Client: The target is the tail terminator from an unclassified Dismasvirus: MTELTKEAVAAAIDQLVQERGPDYVYPTEEVGGCYYSFEDGTPACLVGAVVAKLDPEAFQKLVEIEAPFDDGNGGVFRYKAGTVGTVVAHPSPALVDGELVGGSRTGLVVEDRDLFLALRDAQSTQDQGHSWGKAREAFVQRLVA

The starting minibinder is: MSLIKKILAKIIVKESKKYPLHKEPFGGMINELMQMDPDDPDEVEDFVRRLSNLIKEAEKRASQ

Modelled complex:
């Protein structure tokens, strides 16, 4: 399990915004929704790109989670399942009726609720069609609270 | 765990078993629930909306 830190995530976002420019907009219509990876396995949305920068092995697990798969009826489809909870989990397990549920599918954990919410705010801002610069502003705003 | 979180967690677990192709996104919703502030009505409303949308997507796919 690898803990993401505010500092590492902030630096990765800063670098990505610098590389792509603050006005870069994730192509939601062309991709057909919010995905962490493109079908070719390269980083797609901002949070996916952050993970790819910080932990390529964790990013590969996101690629596997988002991979198109056989639906059992002769079709192949790709679920848009991208919540931040797919990327990171709280390090403590959840118990529901004595059963352990949830947990990190990527190996990444975030204990800091403000960091978790900052990632979600950034993702939501991007998903509403705003630029990565605006998404970075949303991320930073949550953390200065 | 708060009462609302216990109720929502049970719903997520039941739906995950009903729609096994959606196990990963339901697992993600459990991880989201762990971070939700149960005393913030806007957070709870947003969570319930996102969970409802996931359930509807799972139902739609299962009926095809």
């Amino acid at each position: 399990m690898t803990e993401l830190t505010k500092e590492a995530v902030a630096a990765a976002i800063d670098q990505l915004v610098q590389e792509r420019g603050p006005d870069y907009v994730y192509p939601t219509e062309e991709v057909g929704g919010c995905y962490y990876s493109f079908e070719d396995g390269t980083p797609a949305c901002l949070v996916g790109a952050v993970v790819a920068k910080l932990d390529p092995e964790a990013f590969q697990k996101l690629v596997e989670i988002e991979a198109p798969f056989d639906d059992g009826n002769g079709g192949v489809f790709r679920y848009k399942a991208g919540t931040v909870g797919t990327v990171v989990a709280h390090p403590s397990p959840a118990l529901v009726d004595g059963e352990l549920v949830g947990g990190s599918r990527t190996g990444l954990v975030v204990e800091d609720r403000d960091l978790f919410l900052a990632l979600r705010d950034a993702q939501s801002t991007q998903d509403q069609g705003h630029s990565w610069g605006k998404a970075r502003e949303a991320f930073v705003q949550r953390l200065v609270a | 765990m708060s009462l609302i979180k216990k109720i929502l967690a049970k719903i997520i677990v039941k739906e995950s078993k009903k729609y096994p192709l959606h196990k990963e996104p339901f697992g993600g919703m459990i991880n989201e629930l762990m971070q939700m502030d149960p005393d913030d009505p806007d957070e709870v409303e947003d969570f319930v909306r996102r969970l409802s949308n996931l359930i509807k997507e799972a139902e739609k796919r299962a009926s095809q």

Consultant: Every structure and binding outcome here is a computer prediction, with nothing measured.

Client: The first trial makes p.Ala9Trp and p.Gln35Asn in the binder. Ala9 rests on target Val96, while Gln35 hydrogen-bonds to the backbone of target Val110 and Arg113 and lies against Phe116. Does the pair help or hurt?

Consultant: It is predicted to hurt badly, leaving no reliable bound structure. Tryptophan may be too bulky, or asparagine too short to reach. The starting design remains the template, the best so far on which edits are made.

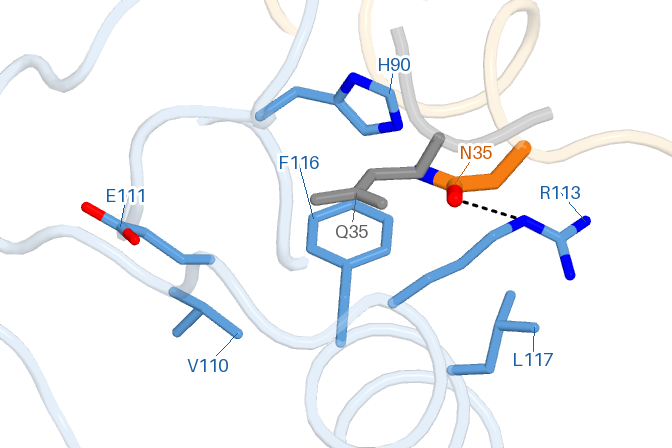
Binder edit p.Gln35Asn near target Val110, Arg113 and Phe116, with the old side chain gray, the new one orange and target residues blue. Dashes in these pictures mark polar contacts in a single prediction; some don't hold up in repeat predictions, and the text doesn't count them.

Client: Next come p.Ile30Val and p.Glu32Trp. Ile30 touches target Val101 and Gly102. Glu32 contacts target Thr83 and Phe116, bonds to the Val84 and Gly85 backbone, and pairs with Arg120. Should this variant bind worse?

Consultant: Yes, far worse in the prediction, with no trustworthy placement. Tryptophan cannot form that salt bridge, and valine offers less packing surface, so either could contribute.

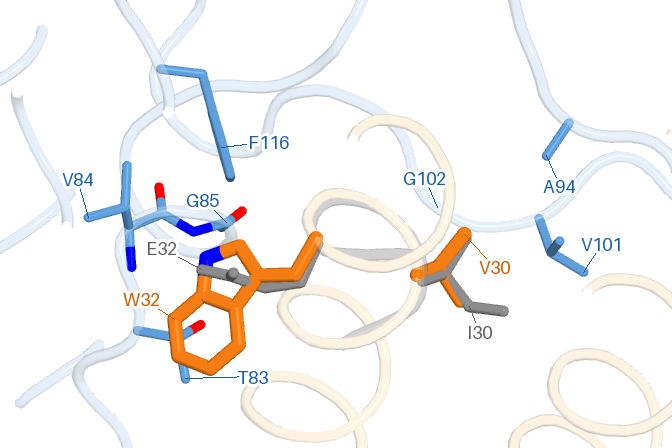
Edits p.Glu32Trp and p.Ile30Val laid onto the template's pose, near target Gly85, Val101 and Phe116.

Client: Take p.Gln35Gly with p.Glu43Pro. Both original residues contact target Arg113, Glu43 through a salt bridge. Tighter or looser?

Consultant: Much looser, the model says, and it cannot settle on a complex. Glycine removes the side chain facing target Phe116, while proline removes the charge and may disrupt the binder's third helix.

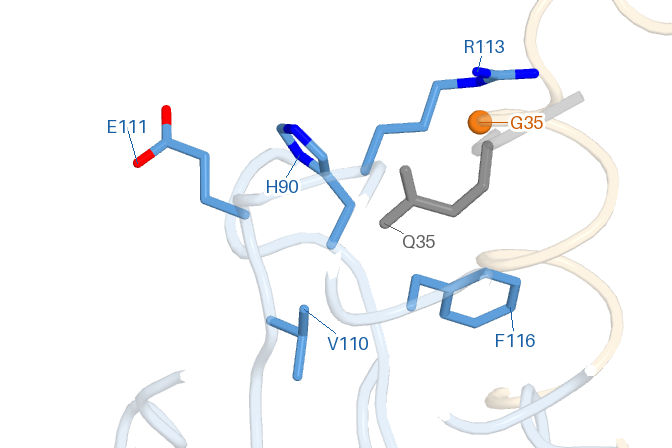
Edit p.Gln35Gly laid onto the template's pose, near target Val110, Arg113 and Phe116.

Client: What are p.Lys10Tyr and p.Asp46Asn likely to do? Lys10 touches target Val96 and pairs with Asp97; Asp46 has no consistent contact.

Consultant: Likely diminish binding. Tyr10 only grazes target Val96 and loses the salt bridge, a plausible cost, while Asn46 makes no lasting contact. Binder Glu32 also loses its contacts with the target's Arg120 charge and Gly85 surface.

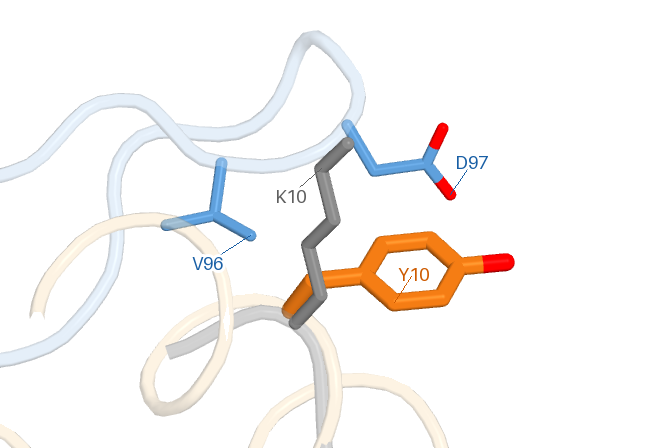
Edit p.Lys10Tyr beside target Val96 and Asp97.

Client: Is the variant with p.Met36Gln and p.Arg61Tyr a stronger binder? Met36, in a loop, has no regular partner, and Arg61 lies against target Phe77.

Consultant: No, it is predicted to be far weaker, with no dependable binding arrangement. The contacts don't explain so large a loss.

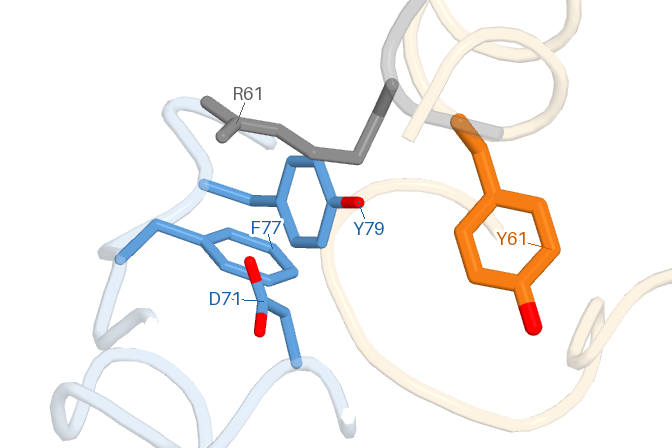
Edit p.Arg61Tyr laid onto the template's pose, near target Asp71, Phe77 and Tyr79.

Client: I wonder whether p.Gly28Ala with p.Gln35Phe weakens binding. In the second helix, Gly28 just brushes target Thr83, Gly85 and Thr86, and Gln35 meets Val110, Arg113 and Phe116.

Consultant: Not weaker; the prediction is stronger, and both edits enter the template. Ala28 sits against target Gly85 and Thr86. Phe35 keeps the backbone bond to target Arg113 and nestles among Ala89, His90, Val110, Arg113 and Phe116. The ring probably fills this partly nonpolar site better, and alanine favors a helix, but their shares cannot be separated.

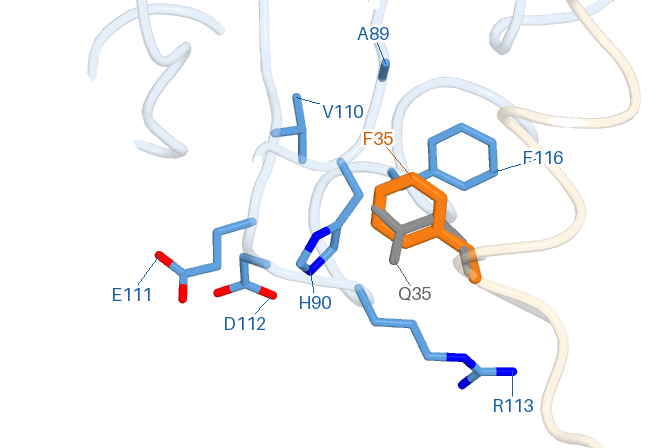
Edit p.Gln35Phe among target Ala89, His90, Val110, Arg113 and Phe116.

Client: Now p.Glu24Trp and p.Phe35Gln. Glu24 touches target Ile65 and Tyr79 and pairs with Arg105; Phe35 occupies the site you just described. Help or hurt?

Consultant: They hurt greatly in the model, which finds no convincing complex. Losing the ring's packing probably costs something, but the starting design docks with glutamine there, so tryptophan replacing a salt bridge may matter too.

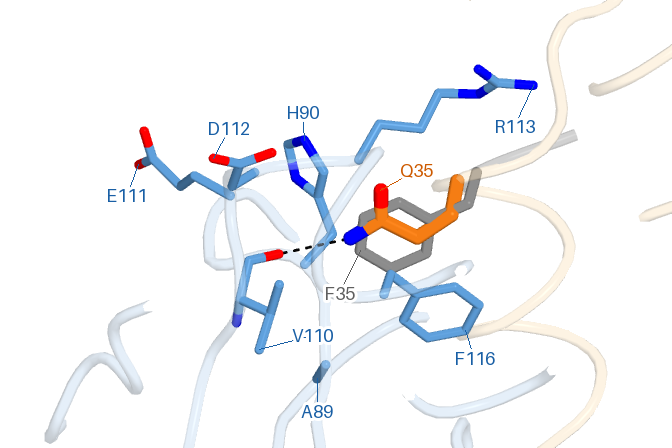
Edit p.Phe35Gln near target His90, Val110, Arg113 and Phe116.

Client: Should p.Ala28Ile with p.Glu43Arg bind worse than the template? Ala28 rests on target Gly85 and Thr86, and Glu43 pairs with target Arg113.

Consultant: Yes, far worse is expected, and the placement is unreliable. Branched isoleucine may crowd a close approach between helices, and Arg43 would face a like charge.

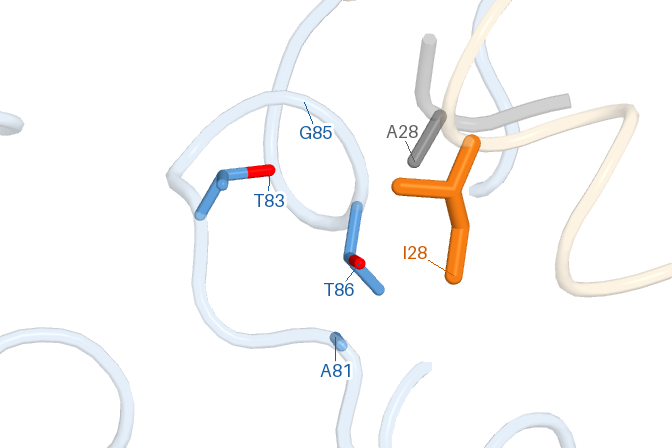
Edit p.Ala28Ile near target Thr83, Gly85 and Thr86.

Client: Consider p.Lys10Pro and p.Glu24Phe, replacing the partners of target Asp97 and Arg105, respectively. Tighter or looser?

Consultant: Looser, as computed. Pro10 still touches target Val96, and Phe24 keeps only Tyr79. Both salt bridges disappear, and proline may strain the first helix. Binder Leu21 and His22 also lose contact with target Phe77.

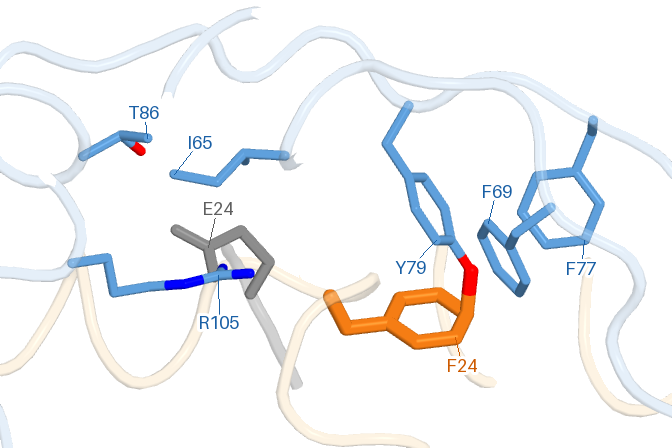
Edit p.Glu24Phe near target Ile65, Tyr79 and Arg105.

Client: What are p.Glu24Tyr and p.Pro25Leu likely to do? Both original residues touch target Tyr79, and Glu24 also meets Ile65 and Arg105.

Consultant: Likely nothing much, so the template stays. Both new residues contact target Tyr79, and Tyr24 lies against Arg105. That packing may offset the lost salt bridge, which appears dispensable in this combination.

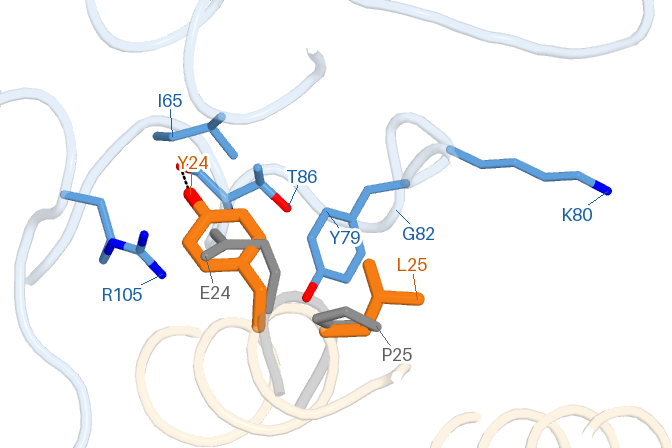
Edits p.Glu24Tyr and p.Pro25Leu near target Tyr79 and Arg105.

Client: Do p.Asn31Tyr and p.Phe35Trp make a stronger binder? Asn31 bonds to the backbone of target Gly85 and Gly103 and touches Ala89; Phe35 sits between target His90 and Phe116.

Consultant: No, the prediction is much weaker, without a credible bound structure. Tyrosine probably cannot fit where a compact amide bonds to two glycines, and tryptophan adds further bulk nearby.

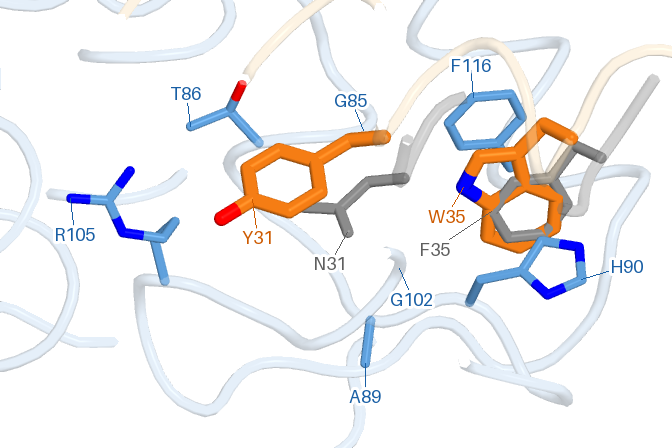
Edits p.Phe35Trp and p.Asn31Tyr near target Gly85, Ala89, His90 and Phe116.

Client: Would p.Leu21Arg with p.Glu24Arg weaken binding? Leu21, in a loop, lies against target Phe69, Asp71 and Phe77 and has a backbone bond to Tyr79. Glu24 pairs with target Arg105.

Consultant: Yes, weaker in the model. Arg21 bonds to the backbone of target Asp71 but leaves both phenylalanines. Arg24 bonds to the backbone of target Ile65 yet sits near Arg105. Lost hydrophobic packing and charge repulsion probably outweigh the new bonds.

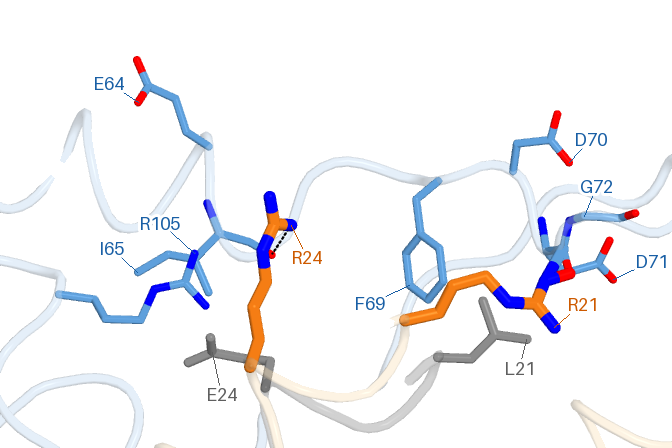
Edits p.Leu21Arg and p.Glu24Arg near target Ile65, Phe69, Asp71 and Arg105.

Client: Do p.Pro25Tyr and p.Met34Pro help or hurt? Pro25 touches target Tyr79, and Met34 touches target His90 and Ala94.

Consultant: They are predicted to help, and both join the template. Tyr25 lies against target Phe77 and Tyr79 and bonds to the Lys80 backbone. Pro34 keeps only target His90, and binder Glu32 loses its backbone bonds to target Val84 and Gly85. Tyrosine's fit to the aromatic patch is a plausible explanation, though neither edit is tried alone.

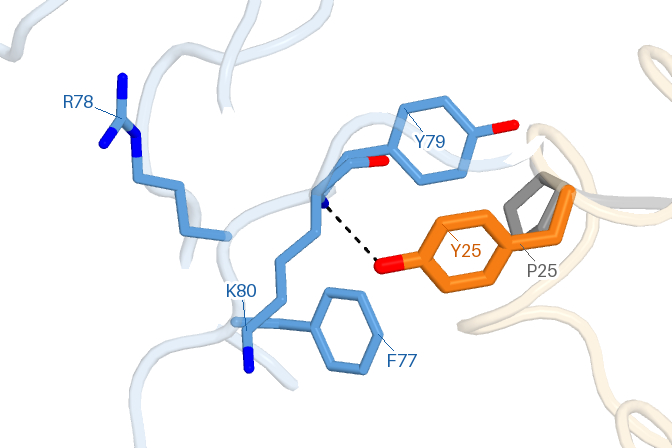
Edit p.Pro25Tyr beside target Phe77, Tyr79 and Lys80.

Client: Should p.Phe35Trp with p.Arg61Tyr bind worse? Phe35 contacts target His90, Val110, Arg113 and Phe116. Arg61 now pairs with target Asp71 as well as touching Phe77.

Consultant: Yes, it is modelled as worse. Trp35 keeps those contacts and adds target Ala89 and a bond to the Glu111 backbone, so tryptophan can fit. Tyr61 keeps target Phe77 but trades the Asp71 salt bridge for a hydrogen bond. That trade may be the cost; extra contacts evidently guarantee nothing.

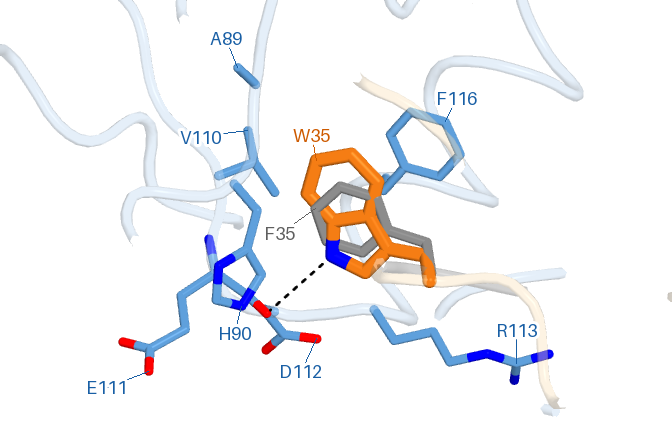
Edit p.Phe35Trp among target Ala89, His90, Glu111, Arg113 and Phe116.

Client: Take p.Val13Glu and p.Asn31Ser. Val13 rests on target Val101, and Asn31 bridges target Gly85 and Gly103. Tighter or looser?

Consultant: Looser, by prediction. Glu13 touches target Val96 instead and approaches the like-charged Glu99. Ser31 keeps target Gly85 but loses Gly103 and Ala89, presumably because it is too short.

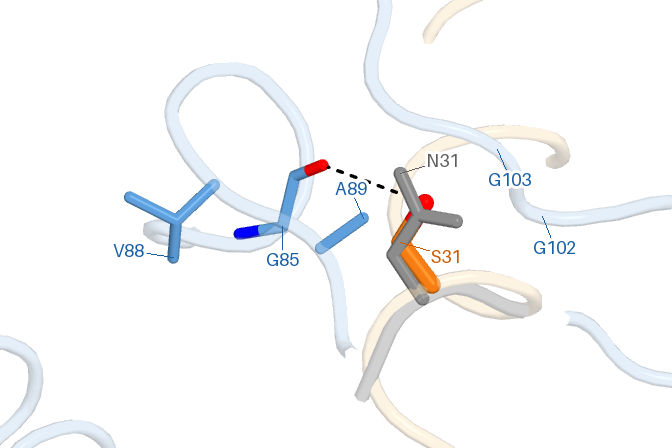
Edit p.Asn31Ser near target Gly85, Ala89 and Gly103.

Client: What are p.Tyr25Ser and p.Ala28Asp likely to do? Tyr25 meets target Phe77, Tyr79 and Lys80, and Ala28 meets target Gly85 and Thr86.

Consultant: Likely diminish binding sharply. Ser25 scarcely reaches target Tyr79. Asp28 keeps alanine's contacts, bonds to target Tyr79 and Thr86, and pairs with Arg105. These gains apparently cannot repay the lost aromatic packing, or the possible cost of burying a charge.

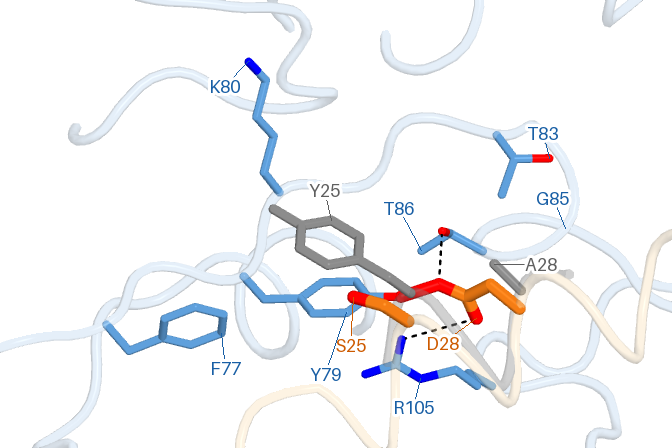
Edits p.Ala28Asp and p.Tyr25Ser near target Phe77, Tyr79, Thr86 and Arg105.

Client: Which design is best overall?

Consultant: The template carrying p.Pro25Tyr, p.Gly28Ala, p.Met34Pro and p.Gln35Phe. It is predicted to bind far better than the start, with a confidently modelled interface. Its sequence is: MSLIKKILAKIIVKESKKYPLHKEYFGAMINELPFMDPDDPDEVEDFVRRLSNLIKEAEKRASQ

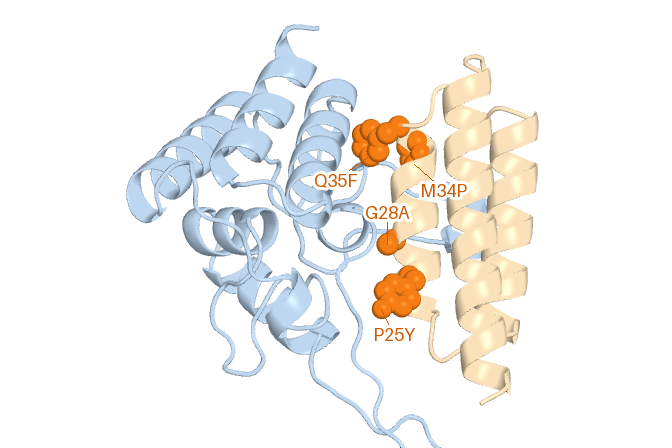
The whole final complex, with the target pale blue, the binder pale orange and side chains that differ from the start as orange spheres.

Client: What does this target want from a binder?

Consultant: Edits come in pairs, so individual preferences are inferences. The predictions favor an interface centered on the binder's second helix: Phe35 in the site around target His90, Val110 and Phe116, Tyr25 on target Phe77 and Tyr79, small Ala28 against target Gly85 and Thr86, and Asn31 bonding to the target's glycine backbones. Nonpolar Leu21 covers target Phe69 and Phe77, while Val13 and Ile30 cover target Val101.

They also favor complementary charges: binder Lys10 with target Asp97, Glu32 with target Arg120, Glu43 with target Arg113, and Arg61 with target Asp71. Binder position 24 accepts glutamate or, alongside Leu25, tyrosine. The predictions disfavor bulk at binder positions 28 and 31, short side chains at 25 and 35, like charges facing each other, and trading hydrophobic packing for extra polar bonds.